Scientist: The target is a nuclear transport factor 2 family protein from a Planococcus species.

Target sequence: MAIMKTRDFFEQVNQAFLDNDTSFIKENVTEDVVWTMAGEGVIRGKTAFVEFMEKMGMGDDRDGTLTIDNIITEGPQTAVIGKMTGTMEGTMKTYLYCDIYLLDEQQNGKIKELTSFVTEMKE

Starting binder: MRLRLEITDENAPNFDEVIIAFFDKYFKESGIPAEIKELERNYDEIAAFFSFFPQFAFRLYLKLKRRR

This is the structural model for those sequences.
């Protein structure tokens, strides 16, 4: 049977991003993982993925949140939809995000592709 | 010119230099002086052109430029 991932897994991935838990990421992405930041850029490879997290993460600032509102799965892809908050220049900002995961069944369901869409809520 | 940041396993060991080169090129092509005092003076105006991920990269760029 195919390897299935649950909401708990995607909650763990989100927590890893918040905590800069690169050990979790190393264990759960393929060597050739691709992280596309729609319209912004691309990260290619596990080493690049980890380095981006270490350099760009919010590891020491814990006022941020990354919540899940919906999860939609179609075939091998899962879209995780929610909100992200954090303080930027003394102002709390909220973003809507959609992270689309493609899992590699041949590698025990490790993340093969991640595509991120992020837009700011200016209300 | 749109910002298109690409990090790969090949350039990741030189991440800081990739960020520096990326923004140095952007400012040169945009006609914006890439001097730390000018970038900080105009931070809000400059950052408004960046979406979520490039804003964090721009903050790293400024930190790296301060070290000289």
């Amino acid at each position: 049977m195919a390897i299935m991932k649950t909401r708990d897994f995607f909650e763990q991935v989100n927590q890893a991003f918040l905590d800069n838990d690169t050990s979790f990421i190393k264990e759960n992405v393929t060597e050739d993982v691709v992280w596309t930041m729609a319209g912004e850029g691309v990260i290619r490879g596990k080493t690049a993925f980890v380095e981006f997290m270490e350099k760009m993460g919010m590891g020491d600032d814990r006022d941020g949140t990354l919540t899940i509102d919906n999860i939609i799965t179609e075939g091998p892809q899962t879209a995780v939809i929610g909100k992200m908050t954090g303080t930027m220049e003394g102002t709390m900002k909220t973003y809507l995000y959609c992270d689309i995961y493609l899992l590699d069944e041949q590698q025990n369901g490790k993340i093969k592709e991640l595509t991120s869409f992020v837009t700011e809520m200016k209300e | 010119m749109r910002l298109r940041l690409e990090i790969t396993d090949e350039n990741a060991p030189n991440f800081d230099e990739v960020i520096i080169a990326f923004f140095d090129k952007y400012f040169k092509e945009s006609g914006i002086p890439a001097e730390i005092k000018e970038l900080e003076r105009n931070y809000d105006e400059i950052a408004a052109f960046f979406s979520f991920f490039p804003q964090f990269a721009f903050r790293l760029y400024l930190k790296l430029k301060r070290r000289r």

Every structure and effect on binding discussed here is computed, not measured in an experiment.

What does L5F + I7V do to the binder?

Colleague: Predicted binding is weaker. Both positions lie on the binder's strand, whose backbone hydrogen bonds to the target's Glu40, Val42 and Arg44 survive. Phe5 adds packing against the target's Met37, Gly41 and Phe52, and Val7 adds target Ile43, so the contacts don't explain the decline. The starting binder remains the working design.

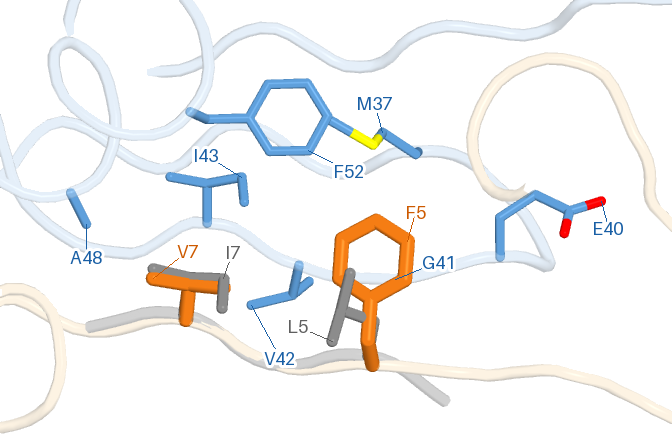
L5F + I7V near the target's Met37, Ile43 and Phe52, with old side chains gray, new ones orange and target residues blue. Dashes in these pictures mark polar contacts in a single prediction; the text counts only contacts that most of the models share.

Scientist: What about L5Q + I19K + F52Y + R59M?

Colleague: It is far less likely to bind, by the model, and has no reliable pose. Previously, binder Ile19 lay against target Met56, binder Phe52 against target Met84, Tyr95 and Val118, and binder Arg59 paired with target Glu89. Making hydrophobic positions polar while removing a salt bridge could be costly, but no single substitution can be blamed.

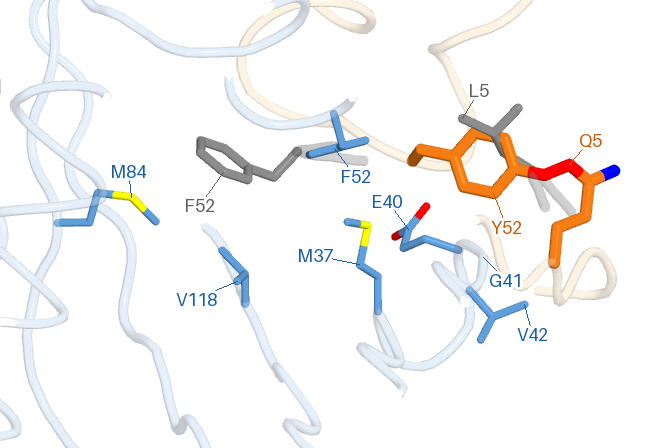
F52Y and L5Q laid onto the earlier design's pose, near the target's Met37, Phe52 and Met84.

Scientist: How does D9E + L60A fare?

Colleague: It ranks lower. In the loop after the binder's strand, Asp9 hydrogen-bonds to the backbone of target Thr47 and Ala48. Glutamate loses those bonds, perhaps because it is too long to cap the start of that target helix. On the binder's third helix, Ala60 only grazes target Met56, where leucine packed. Either loss could matter.

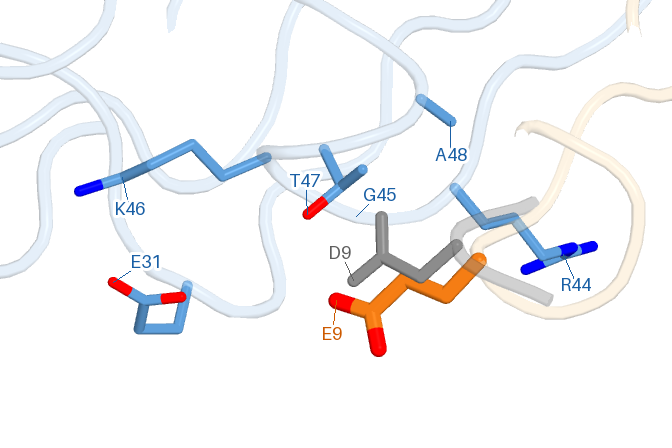
D9E beside the target's Gly45, Thr47 and Ala48.

Scientist: And L60A paired differently, in E6K + L60A?

Colleague: The modelled interaction gets weaker. Lys6 still rests on target Val42, but the salt bridge from binder Glu6 to target Arg44 is gone, and Ala60 again makes little contact. Since this variant and the previous one both contain L60A, the cost of the charge reversal itself is uncertain.

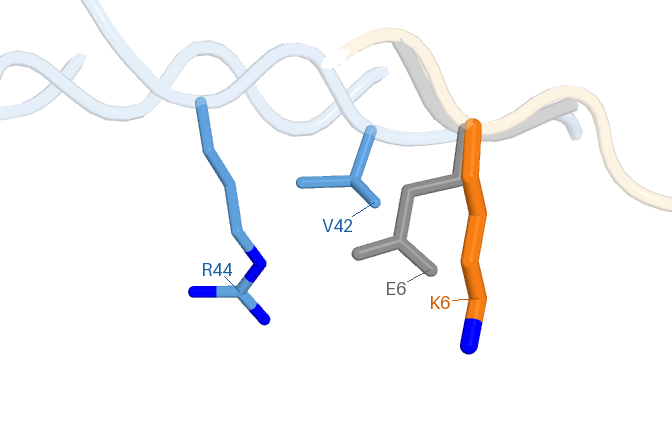
E6K with the target's Val42 and Arg44.

Scientist: What happens with Y43K + S51A?

Colleague: The ranking is about the same, so the working design stays. On the binder's second helix, Lys43 replaces tyrosine's packing against target Glu89 with a salt bridge. In the following loop, Ala51 touches target Glu40 as serine did. Both positions seem tolerant, unless opposing effects cancel.

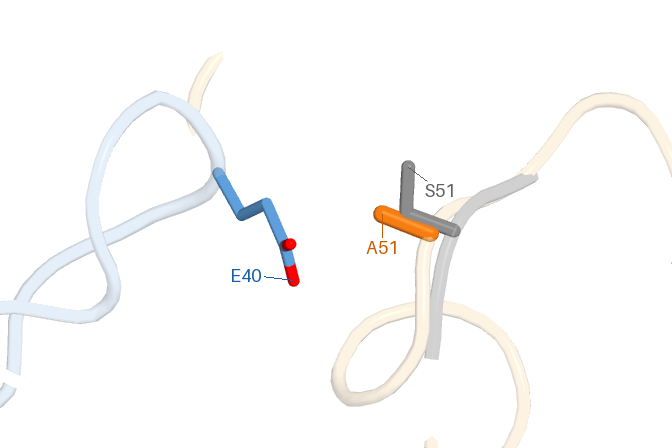
S51A next to the target's Glu40.

Scientist: What comes of L3K + I7L + D9E + I19S?

Colleague: Predicted binding is weaker, and the pose is too uncertain to read new contacts. Binder Leu3 had little contact to lose, whereas Ile7 packed on target Ala48 and Ile19 on target Met56. D9E may again disturb the helix cap, though that is only one possible cause.

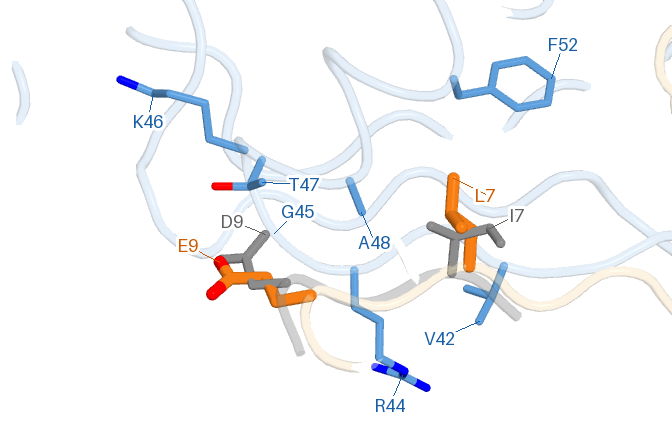
D9E and I7L near the target's Val42, Arg44, Thr47 and Ala48.

Scientist: How about D9F + F53S?

Colleague: This ranks far lower, with no dependable placement on the target. A phenylalanine side chain cannot make binder Asp9's hydrogen bonds. Serine is much smaller than binder Phe53, which lay against the target's Trp35, Met37, Glu40, Ser116 and Val118. The variant plausibly weakens two separate anchors at once.

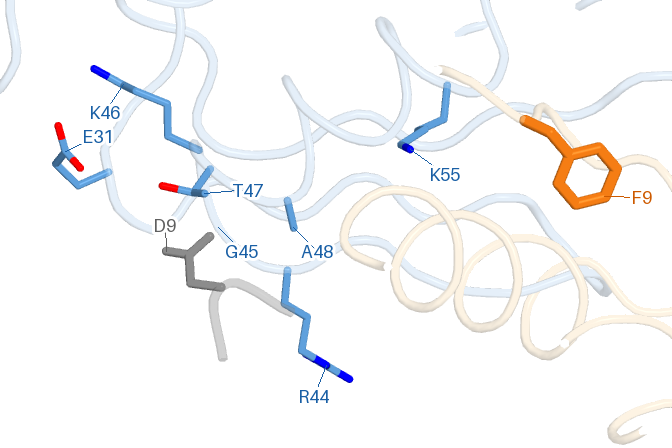
D9F laid onto the earlier design's pose, near the target's Gly45, Thr47 and Ala48.

Scientist: What does P54L + L60Y do?

Colleague: The modelled interface improves, and this becomes the working design. Both substitutions are in the binder's third helix. Leucine has the backbone NH that proline lacks, and Leu54 gains a backbone hydrogen bond to target Glu40. The larger Tyr60 packs on target Lys55 as well as Met56.

Nearby, binder Ser51 also bonds to Glu40, while binder Phe53 shifts from the target's Trp35, Ser116 and Val118 toward its Gly41 and Phe52. Either substitution, or both, could account for the gain.

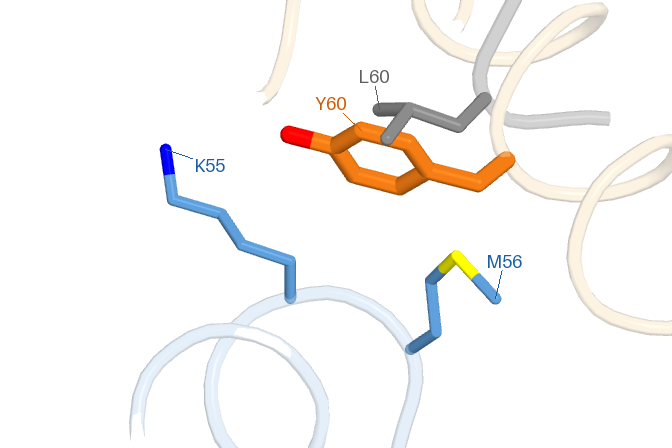
L60Y with the target's Lys55 and Met56.

Scientist: From there, what about L5R + E6A + D16K + R59E?

Colleague: Predicted binding is much weaker, and no convincing pose emerges. In the working design, binder Asp16 forms a salt bridge with target Lys55, and binder Arg59 has one with target Asp61. Reversing both charges could turn attraction into repulsion. The binder's strand also gains a charge at position 5 and loses one at 6, so the causes can't be separated.

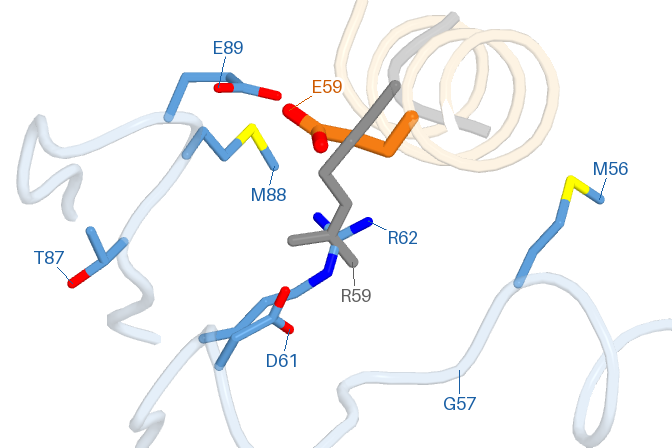
R59E near the target's Asp61, Met88 and Glu89.

Scientist: And L5Y + F53L + L54Q + R59L?

Colleague: The modelled interface deteriorates. Leu53 keeps the target's Met37 and Glu40 as packing partners but loses its Gly41, Ile43 and Phe52. Leu59 gives up the bridge to target Asp61 and hardly reaches target Met88. Gln54 retains the backbone bond to Glu40, and Tyr5 adds packing, but apparently that does not offset the losses.

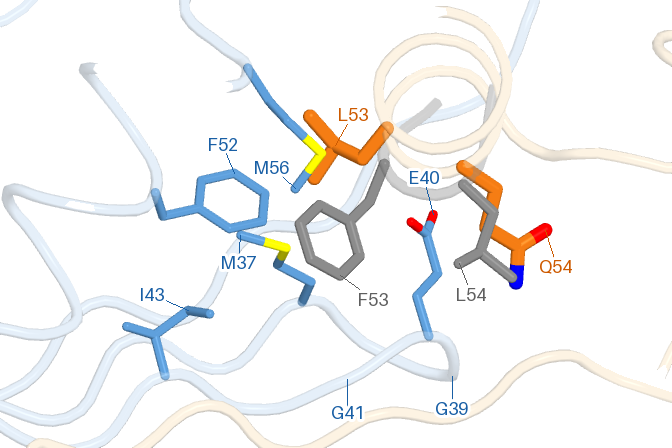
F53L and L54Q near the target's Met37, Glu40 and Phe52.

Scientist: What is the effect of I19D + F53W?

Colleague: The variant is less likely to bind, by the model. Trp53 reaches target Trp35 and Ser116 but loses contact with Glu40, including the backbone hydrogen bond. Asp19, on the binder's first helix, makes no lasting contact, where isoleucine brushed target Met56. Binder Gln55 and Arg59 also lose their bonds to target Tyr95 and Asp61. The bigger ring may unsettle the third helix, though I19D could contribute.

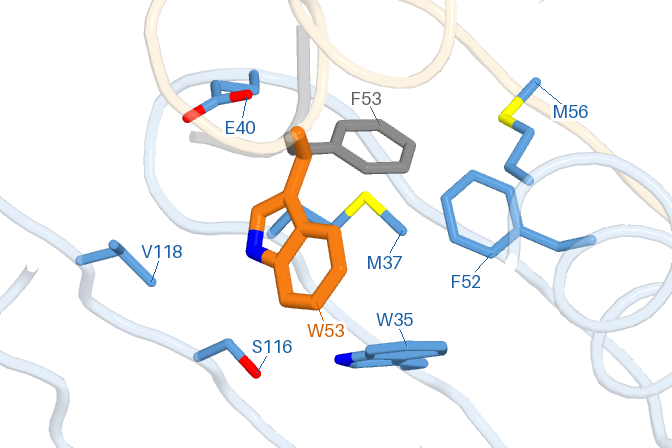
F53W among the target's Trp35, Met37, Glu40 and Ser116.

Scientist: How does L3K + I7M + F15E + Q55M compare?

Colleague: It ranks lower. Binder Phe15 lay across the target's Glu51, Phe52, Lys55 and Met56. Glu15 gains a salt bridge to Lys55, but loses Phe52 and brings its charge close to Glu51, probably a poor trade. Met7 moves from target Ala48 to Phe52 and Met56, Met55 swaps a hydrogen bond with target Tyr95 for packing on Met88, and Lys3 makes no stable contact.

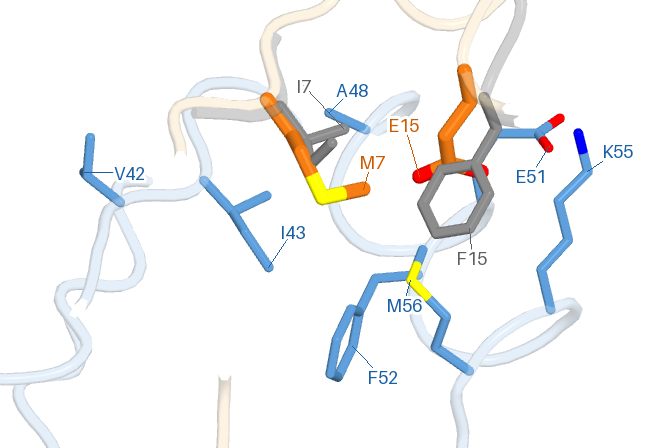
I7M and F15E near the target's Ala48, Glu51, Phe52 and Lys55.

Scientist: What about F53H + F56I?

Colleague: The modelled interaction gets stronger, making this the working design. His53 packs less widely than phenylalanine, but keeps target Met37 and the backbone bond to Glu40, and adds another hydrogen bond to Glu40. A polar ring may suit that mix of sulfur and carboxylate. Binder Ile56 rests on target Met56, where phenylalanine touched Met58 and Met88, and binder Arg59 switches from target Asp61 back to Glu89. This comparison doesn't divide the credit.

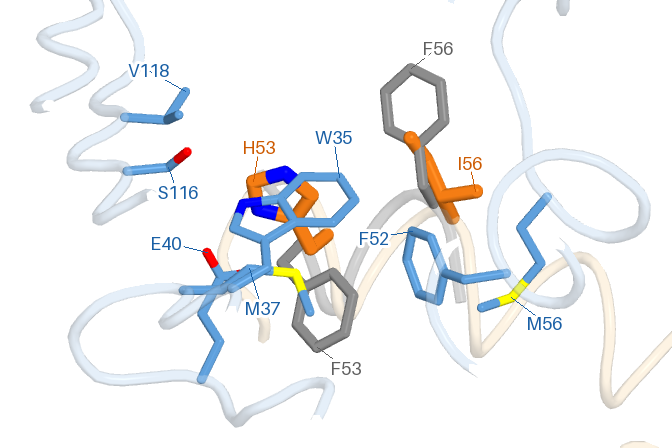
F53H and F56I near the target's Met37, Glu40 and Met56.

Scientist: And then H53F + I56K?

Colleague: Predicted binding is essentially unchanged, so binder His53 and Ile56 stay. Phe53 loses the extra bond to target Glu40 but regains the target's Gly41 and Phe52, while binder Lys56 only skims residues including target Met56 and Asp61. Histidine therefore looks dispensable. This variant differs from the previous working design only at position 56, hinting that replacing phenylalanine there contributed to the earlier gain.

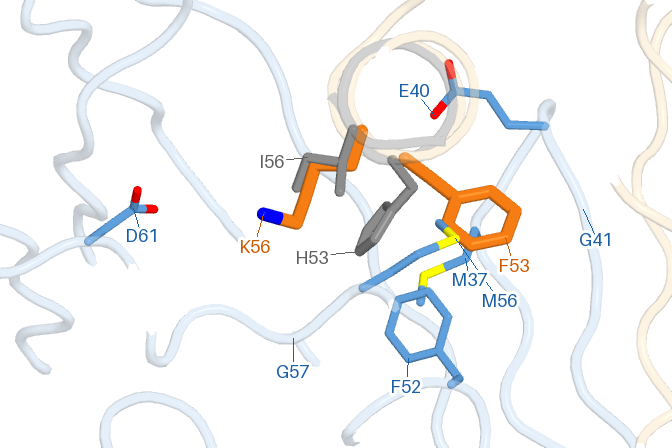
H53F and I56K near the target's Glu40, Phe52, Met56 and Asp61.

Scientist: What does I7V + D9K give?

Colleague: A weaker modelled interaction. Val7 keeps the same contacts as isoleucine. Lys9 holds the backbone bond to target Arg44 but loses Gly45, Thr47 and Ala48. Losing the helix cap is a likely cause, as every variant replacing binder Asp9 ranks lower. Still, none changes it alone, and I7V also appeared in an earlier decline.

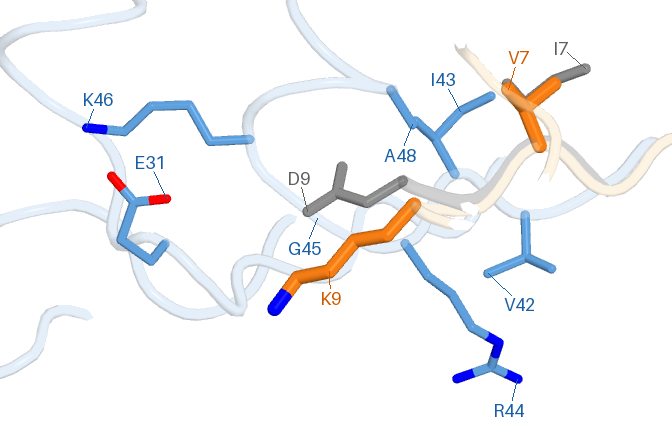
I7V and D9K near the target's Ile43, Arg44 and Ala48.

Scientist: What happens with R4Q + F49R + S51G + F52Y?

Colleague: It ranks higher and becomes the working design. Binder Tyr52 keeps the target's Met84, Tyr95 and Val118, adding packing on Met88 and a backbone hydrogen bond to Glu40. Gln4 and Gly51 touch the target only lightly, and position 49 has no persistent contact before or after. Tyr52 offers the most visible explanation, perhaps helped by glycine's flexibility, but it isn't isolated. Its presence in an earlier, much poorer variant suggests that the accompanying substitutions matter.

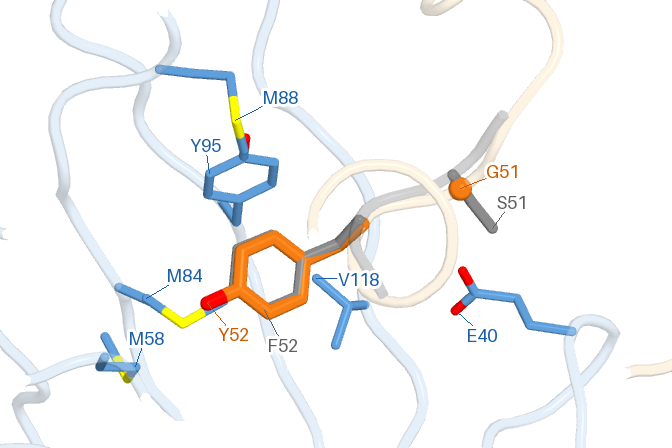
F52Y and S51G near the target's Glu40, Met84, Met88 and Tyr95.

Scientist: Which design is best overall?

Colleague: That one, carrying R4Q + F49R + S51G + F52Y + F53H + P54L + F56I + L60Y. Its predicted binding is far stronger than the starting binder's, and its interface is modelled with confidence.

Final binder: MRLQLEITDENAPNFDEVIIAFFDKYFKESGIPAEIKELERNYDEIAARFGYHLQIAFRYYLKLKRRR

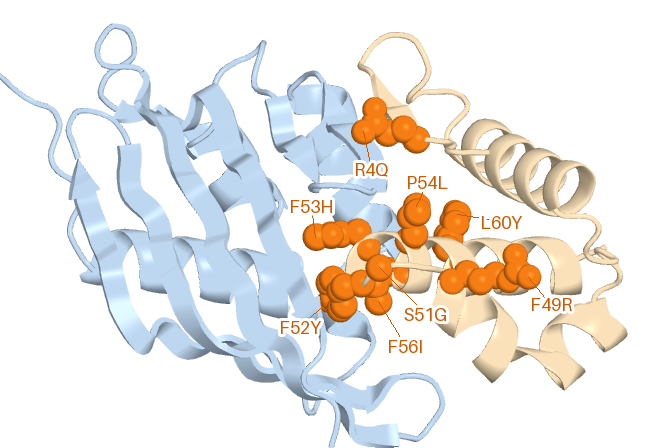
The whole final complex, with the target pale blue, the binder pale orange and side chains that differ from the start as orange spheres.

Scientist: So what does this target want from a binder?

Colleague: The predictions favor a strand pairing with the target's Glu40 to Arg44, with binder Leu5 and Ile7 retained and Glu6 facing target Arg44. Next comes the short, acidic Asp9, bonding to the backbone of target Thr47 and Ala48. On the binder's first helix, they favor hydrophobic Phe15 and Ile19 against target Met56, and acidic Asp16 opposite target Lys55.

On the third helix, they favor an aromatic at 52 against target Met84, Tyr95 and Val118, histidine or phenylalanine at 53 against target Met37, and a residue with a backbone NH at 54 for target Glu40. Isoleucine or lysine serves at 56, Arg59 finds an acidic partner, and bulky Tyr60 covers target Lys55 and Met56.

Variants rank lower when they replace Asp9, reverse the charges at binder positions 6, 16 or 59, make 15 or 19 polar, shrink 60, or put serine, leucine or tryptophan at 53. Because every substitution comes with others, these preferences remain inferences from combinations.